# Reading a designed interface on a DUF4440 domain, one substitution at a time

The target is a DUF4440 domain-containing protein from leotiomyceta, a large group of fungi; DUF stands for "domain of unknown function". The sequence used here may be a single domain of a longer protein.

Target sequence: MADDKTAITSLLRSYQTALNASSTSSVLELYTSDGVFMAQNFSTAVGTEAIAAAYDKTFAMITLSVDFDIIEIVPMNGEYAFARTASAGKVQLKSGGESAEVNQELFVLRKENGDWKIARYCFSSTLPPH

The site is a mixed surface. Helix residues K57, T58, A60 and M61 sit beside strand residues I62, V91, L93, G96 and S99, and loops add N41, F42, K94, S95, P129 and H130. So a binder meets greasy patches, two lysines and several polar loop residues.

The binder is a minibinder of 89 residues. Its helix 4, near the end of the chain, lies over F42, M61 and L93, while helices 2 and 3 reach the loops at H130 and S95.

Starting design: GREEKIRELIRRLEFFLEIAEEVEKPAAIESIKREIAILEKMLANGGTEEDDEAIAKYRKKLKILEKAYREQGEDDKEAVLIVFFIIFP

Structures and binding outcomes alike are computed from models of the target and binder together; nothing here has been measured. Each step changes the incumbent, the best design so far, and a variant replaces it only if it is predicted to bind better.

## Step 1: E78->F

Problem: I was wondering whether you might tell me if the E78->F change makes this binder a weaker binder of the target.

Solution: Yes, a much weaker binder is predicted, and the incumbent stays. In the incumbent, E78 on the binder's helix 4 makes light contact with the target's F42 and K57. With F78, the modelled complex has no reliable arrangement, so there are no new contacts to read. A likely reason is charge: glutamate is negative and suits the positive K57, whereas phenylalanine is neutral.

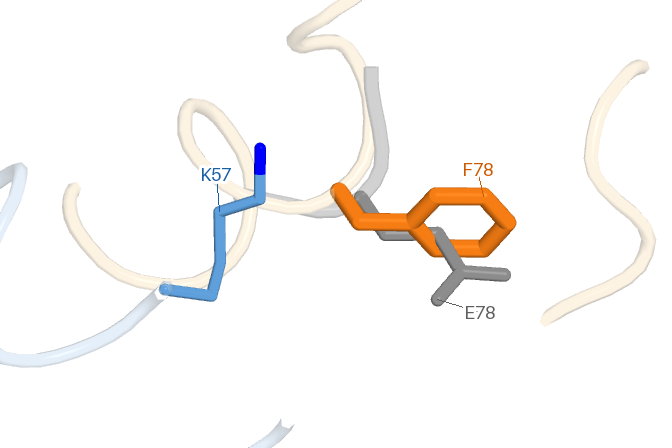
E78->F on the binder, old side chain in gray and new one in orange, with the target's K57 in blue. In every panel, a dashed line is a polar contact in that particular model; some don't hold up in repeat predictions, and the text doesn't count them.

## Step 2: K67->P

Problem: Is the K67->P variant a stronger binder?

Solution: No, it is predicted to be a far weaker binder, so the incumbent is kept. K67 sits on helix 3, where its side chain rests against the target's S95. The model cannot place the proline variant with confidence. Proline is a poor fit inside a helix, which probably matters more here than the lost contact with S95.

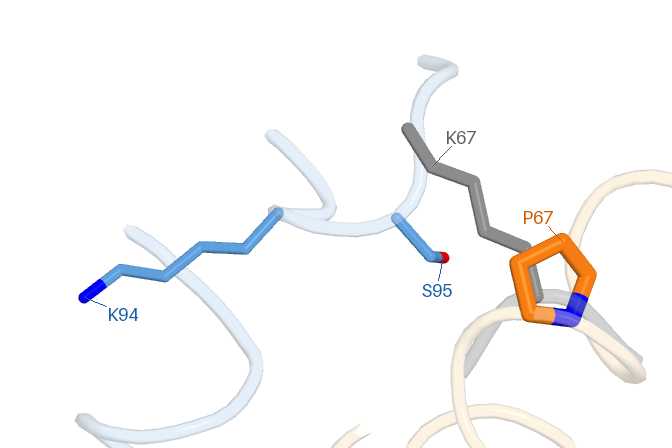
K67->P on the binder, near the target's K94 and S95.

## Step 3: E78->P

Problem: How should the E78->P variant be ranked against the incumbent in binding the target?

Solution: Well below the incumbent, by prediction, and the design carried forward does not change. This is the helix 4 position that lightly touches F42 and K57 on the target. Once more the predicted complex is too uncertain to interpret. Proline removes the negative charge near K57 and may also disturb the helix; this variant cannot separate the two effects.

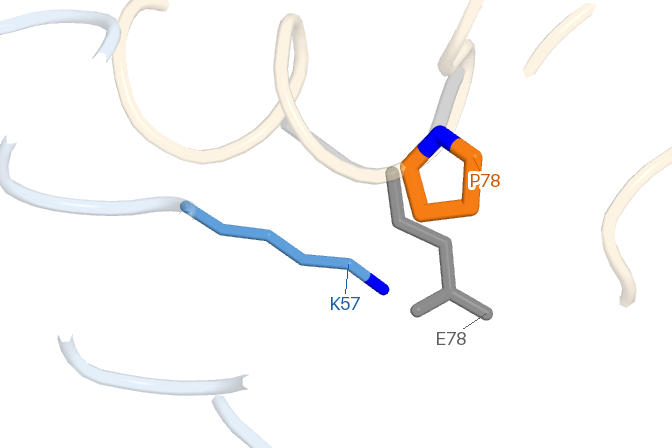
E78->P on the binder, with the target's K57.

## Step 4: I86->V

Problem: Is it correct to say that the I86->V variant outperforms the incumbent in binding the target?

Solution: Incorrect; predicted performance is on par, and the incumbent stays. I86, on helix 4, nestles against the target's I62, V91 and L93. V86 keeps V91 and L93 but loses I62, while the binder's backbone at this position gains a hydrogen bond to S99. Valine is slightly smaller but just as greasy, which probably explains why so little changes.

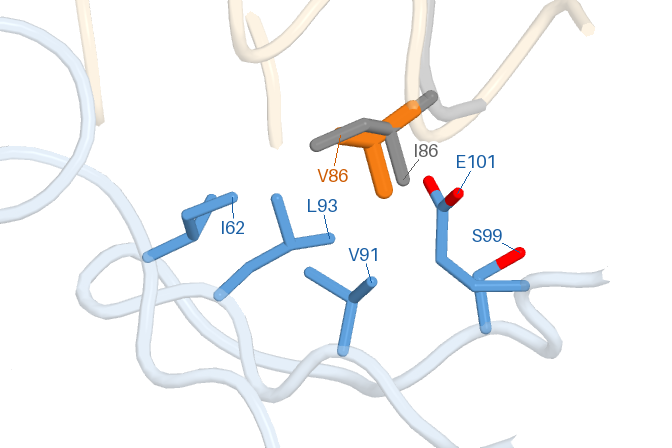
I86->V on the binder, with the target's I62, V91, L93, S99 and E101.

## Step 5: E78->V

Problem: Is the E78->V variant a stronger binder than the incumbent?

Solution: No, weaker by prediction, though the drop is not as large as with phenylalanine or proline here. The incumbent keeps E78. V78 does lie against the target's F42, a fuller contact than glutamate makes, but it no longer touches K57. The gain in greasy contact apparently does not make up for losing a negative charge beside that lysine.

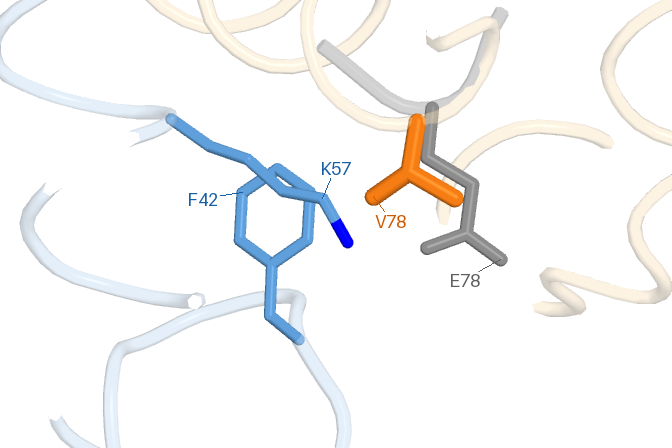
E78->V on the binder, with the target's F42 and K57.

## Step 6: F88->N

Problem: Is this binder improved by F88->N?

Solution: It appears not; predicted binding worsens, and the incumbent is retained. F88 lies in the loop after helix 4 and only grazes the target's H130. N88 contacts H130 more closely and hydrogen-bonds to it, and the neighboring I87 now meets L93. Against that, binder residue E35 loses its own hydrogen bond to H130. The contacts are a mix of gains and losses and do not clearly explain the result; losing a large aromatic side chain may contribute.

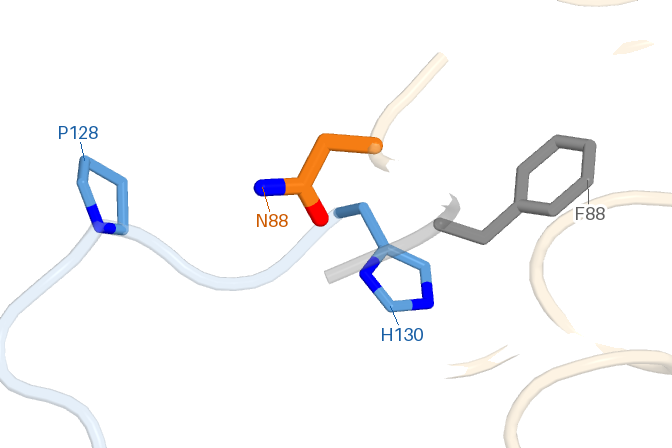
F88->N on the binder, with the target's P128 and H130.

## Step 7: F85->H

Problem: I was wondering whether you might tell me if the F85->H change makes this binder a weaker binder of the target.

Solution: Not weaker, just equivalent, according to the prediction, so the incumbent stands. F85, on helix 4, covers the target's N41 and F42. H85 still covers both and adds a hydrogen bond to N41, while E35 elsewhere on the binder loses its contact and hydrogen bond with H130. Histidine is also aromatic but more polar, so it can plausibly serve both the ring of F42 and the polar N41.

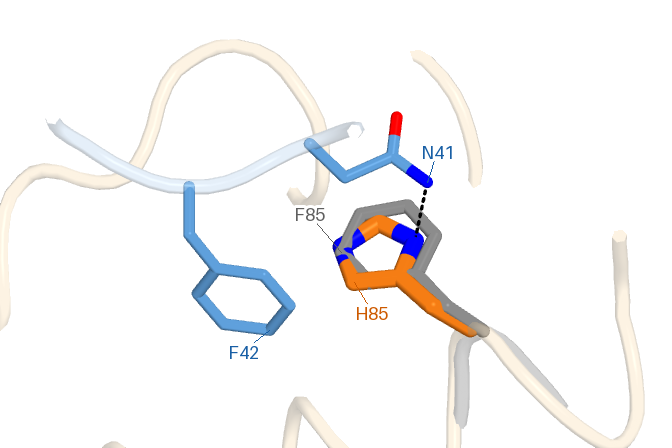
F85->H on the binder, with the target's N41 and F42.

## Step 8: A68->G

Problem: Is the A68->G variant a stronger binder?

Solution: No, a far weaker binder is predicted, and the incumbent is unchanged. A68 is on helix 3, just brushing the target's M61 and S95. The glycine variant has no dependable modelled position on the target. So small a contact is unlikely to be the whole story; glycine makes helices more flexible, and a looser helix 3 is a reasonable suspect.

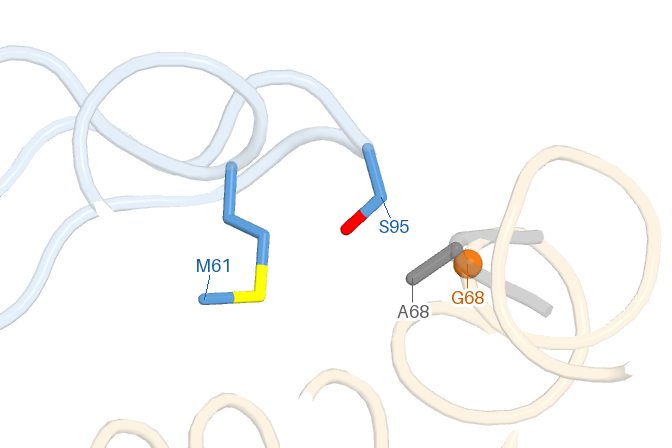
A68->G on the binder, with the target's M61 and S95.

## Step 9: F88->L

Problem: How should the F88->L variant be ranked against the incumbent in binding the target?

Solution: Far below the incumbent, the prediction says, so F88 remains. The phenylalanine has only a slight contact with the target's H130, and the leucine variant gives no trustworthy complex to compare. Leucine is greasy but not aromatic, so the ring itself may matter, though such a modest contact does not account for so large a drop.

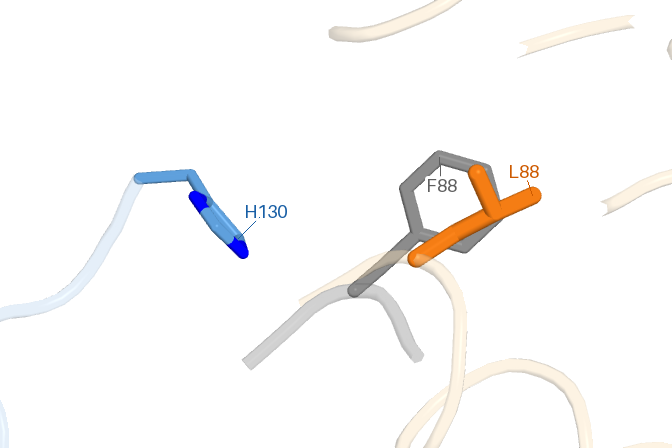
F88->L on the binder, with the target's H130.

## Step 10: K61->F

Problem: Is it correct to say that the K61->F variant outperforms the incumbent in binding the target?

Solution: Incorrect; it is predicted to underperform by a wide margin, and the incumbent goes forward. K61, on helix 3, comes only just within reach of the target's H130. With F61, the model finds no convincing way to seat the binder. The substitution swaps a positive charge for a bulky greasy ring, but the contacts do not show why that should cost so much.

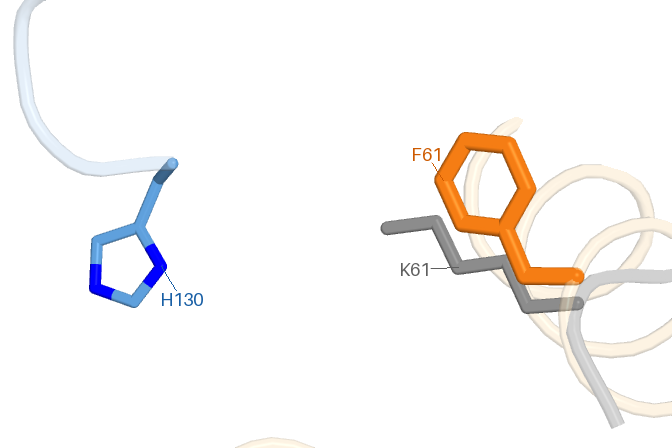
K61->F on the binder, with the target's H130.

## Step 11: I64->N

Problem: Is the I64->N variant a stronger binder than the incumbent?

Solution: No, weaker by prediction; the incumbent keeps its isoleucine. I64, on helix 3, lies against the target's S95 and G96, and its backbone hydrogen-bonds to S95. N64 keeps that backbone bond but loses the side chain's contact. Two gains elsewhere, a hydrogen bond from K67 to the backbone of S95 and contact between I87 and L93, do not rescue the ranking. The likely cost is swapping a greasy side chain for a polar one.

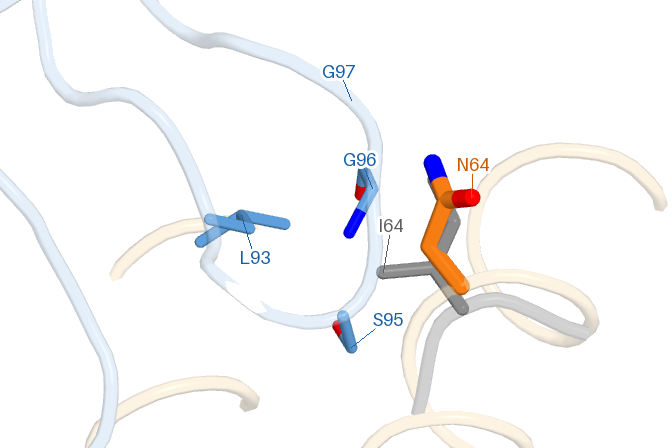
I64->N on the binder, with the target's L93, S95, G96 and G97.

## Step 12: E78->L

Problem: Is this binder improved by E78->L?

Solution: It appears not; binding is predicted to worsen greatly, and the incumbent holds its place. The glutamate's light contacts with F42 and K57 on the target give way to a complex the model cannot settle. As with the other substitutions tried at 78, the negative charge near K57 is gone, and that remains the simplest explanation.

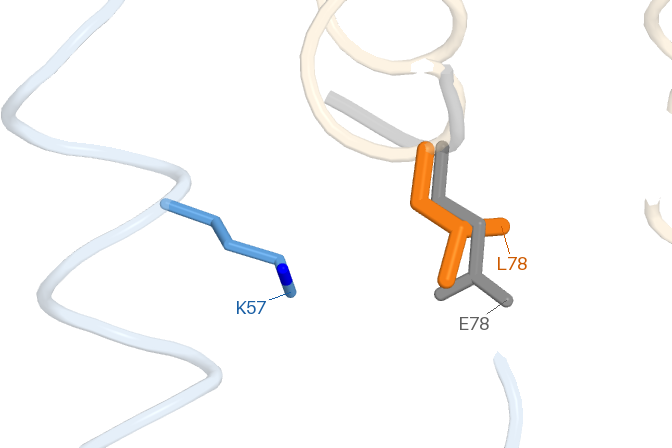
E78->L on the binder, with the target's K57.

## Step 13: E71->Q

Problem: I was wondering whether you might tell me if the E71->Q change makes this binder a weaker binder of the target.

Solution: Not weaker, just equivalent, as predicted, and the incumbent stays. E71, on helix 3, has slight contact with the target's K94 and S95. Q71 sits more firmly against S95, while E35 loses its contact with H130. Glutamine is about the same size as glutamate but uncharged, so a negative charge seems dispensable at this spot.

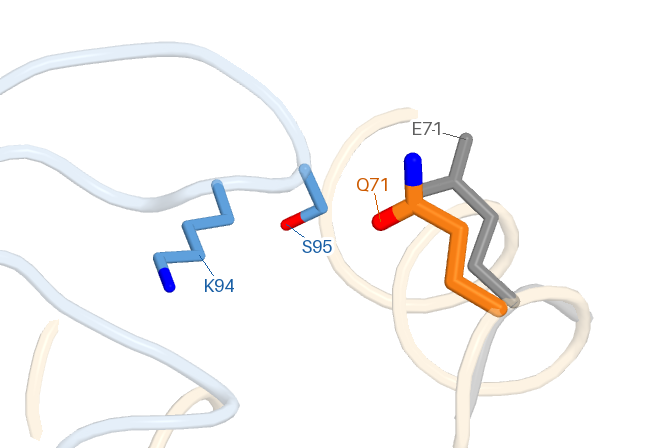
E71->Q on the binder, with the target's K94 and S95.

## Step 14: Q72->N

Problem: Is the Q72->N variant a stronger binder?

Solution: No, it is predicted to bind about as well, so the incumbent does not change. Q72, on helix 3, rests against the target's M61, and N72 does the same. Asparagine is a slightly shorter side chain of the same polar kind, which fits with the unchanged contact and ranking.

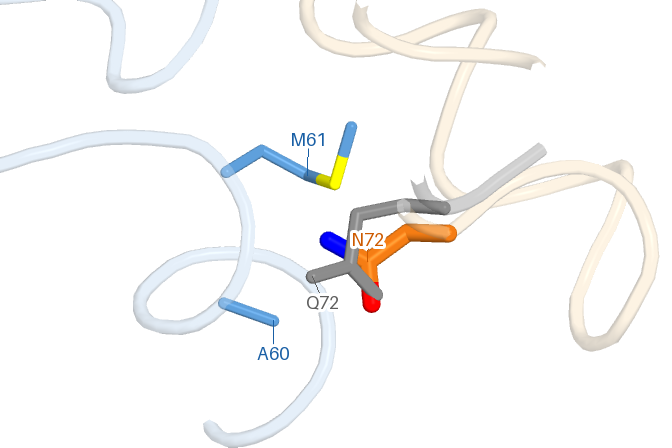
Q72->N on the binder, with the target's A60 and M61.

## Step 15: F88->I

Problem: How should the F88->I variant be ranked against the incumbent in binding the target?

Solution: Far below the incumbent, as modelled, and F88 is kept. The new side chain is greasy but has no ring, and the predicted complex is again unreliable. Asparagine, leucine and isoleucine all lack the aromatic ring, and all rank lower here. That hints at a role for the ring, but its slight contact with H130 does not reveal what the role is.

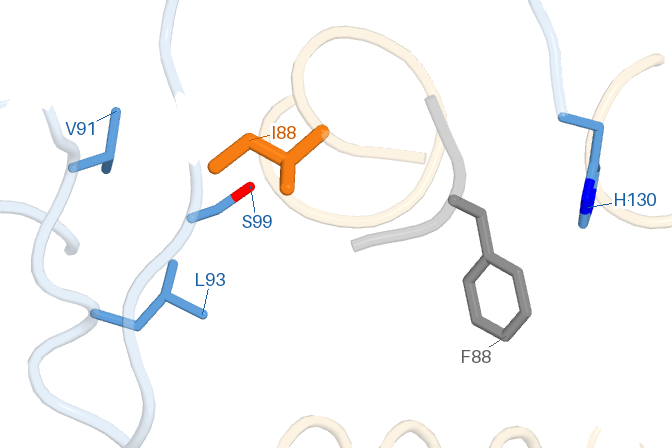
F88->I on the binder, the variant laid onto the earlier design's pose, with the target's V91, L93, S99 and H130.

## Step 16: I82->T

Problem: Is it correct to say that the I82->T variant outperforms the incumbent in binding the target?

Solution: Incorrect; it is predicted to underperform badly, so the incumbent is carried on. I82, on helix 4, presses against the target's F42 and K57. No confident set of contacts emerges for T82. Threonine is smaller and more polar than isoleucine, so it probably offers F42 a poorer greasy surface.

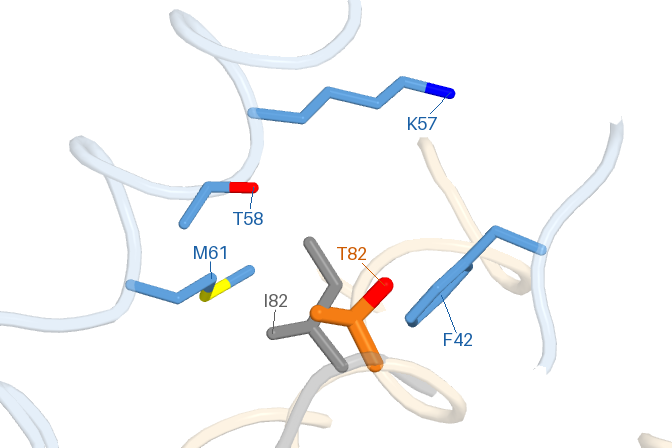
I82->T on the binder, with the target's F42, K57, T58 and M61.

## Step 17: K67->T

Problem: Is the K67->T variant a stronger binder than the incumbent?

Solution: No, equivalent by prediction, and the incumbent stays. T67, on helix 3, keeps the contact with the target's S95 that K67 makes. Lysine's length and charge therefore seem unnecessary here. Proline's failure at the same position in the predictions looks more like a helix problem than a need for lysine.

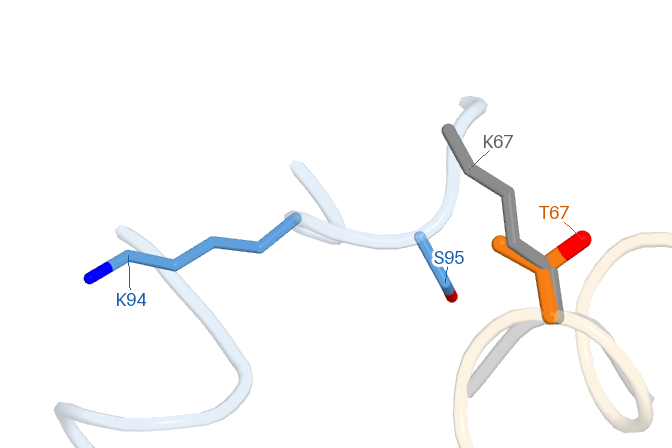
K67->T on the binder, with the target's K94 and S95.

## Step 18: I87->L

Problem: Is this binder improved by I87->L?

Solution: It appears so; stronger binding is predicted, and this variant becomes the new incumbent. I87, on helix 4, has only slight contact with the target's L93, whereas L87 lies fully against it. The two side chains are equally greasy and equal in size, so the likely difference is shape, with leucine meeting L93 better.

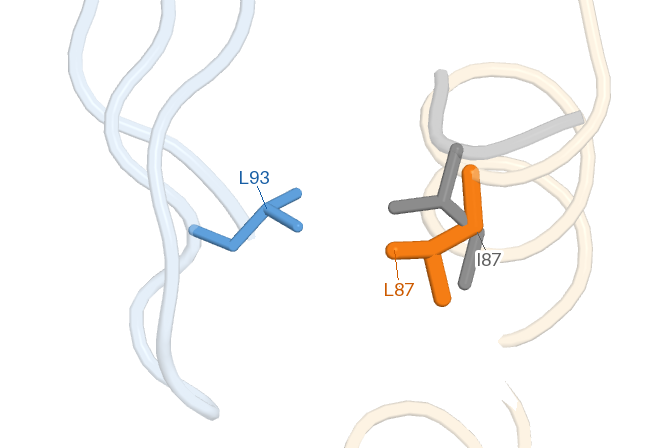
I87->L on the binder, with the target's L93.

## Step 19: K25->N

Problem: I was wondering whether you might tell me if the K25->N change makes this binder, now carrying L87, a weaker binder of the target.

Solution: Not weaker; much stronger, in fact, by prediction, and it becomes the incumbent. K25 sits in the loop before helix 2 and hydrogen-bonds to the target's S43. The side chain of N25 instead hydrogen-bonds to the backbone of N41. Elsewhere, E78 now makes fuller contact with F42. Asparagine is short and polar, which suits a polar loop, but trading one hydrogen bond for another does not fully explain so large a gain.

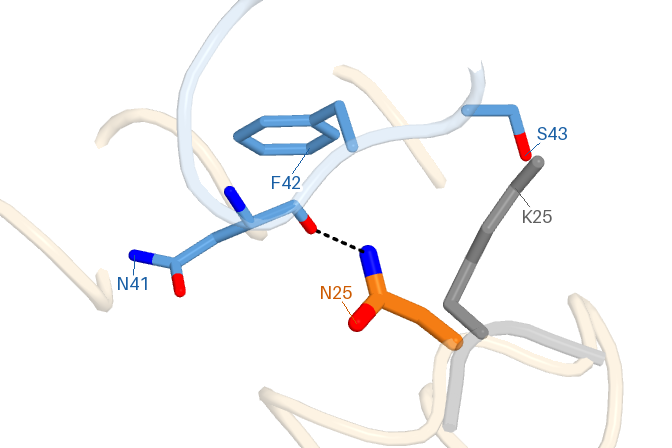
K25->N on the binder, with the target's N41, F42 and S43.

## The design that comes out on top

The overall best is the last incumbent, which carries K25->N + I87->L and is predicted to bind far better than the starting design. In its model, E78 also forms a salt bridge with the target's K57.

Final design: GREEKIRELIRRLEFFLEIAEEVENPAAIESIKREIAILEKMLANGGTEEDDEAIAKYRKKLKILEKAYREQGEDDKEAVLIVFFILFP

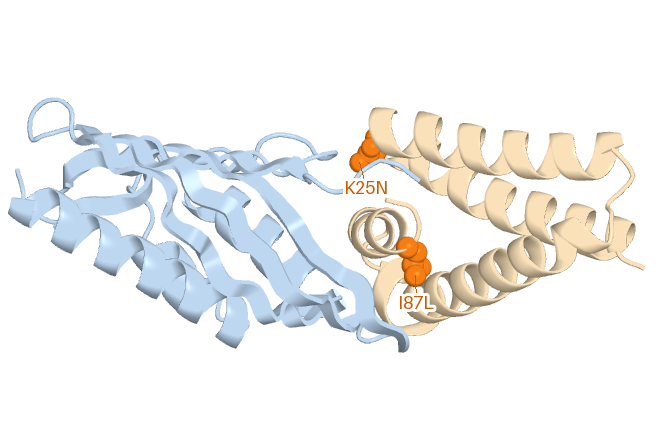
The whole final complex, target in pale blue and binder in pale orange, with the side chains that differ from the start, N25 and L87, as orange spheres.

## What this target wants from a binder

The predictions favor a greasy face on helix 4. Position 82 wants isoleucine rather than threonine against F42 and K57. Position 86 accepts isoleucine or valine near V91 and L93, and position 87 prefers leucine to isoleucine against L93. At 85, phenylalanine and histidine do equally well over N41 and F42, so an aromatic side chain is a sensible choice. L81, A79 and V83 also line this face, but were never varied.

At the edge of that face, the predictions favor negative charge near K57. Glutamate at 78 outranks phenylalanine, leucine, valine and proline, so greasy replacements there are best avoided. D76 also pairs with K57, though no substitution tests it.

On helix 3, position 64 favors isoleucine over asparagine beside S95 and G96. Positions 67, 71 and 72 tolerate the mild polar swaps tried. Proline at 67 and glycine at 68 are predicted to be costly, probably because they upset the helix. Phenylalanine at 61 is also best avoided, for reasons the contacts leave open.

In the loops, asparagine at 25 is favored for its hydrogen bond to the backbone of N41, though it was tried only alongside L87. Phenylalanine at 88 is worth keeping, even though its contact with H130 is too small to say why.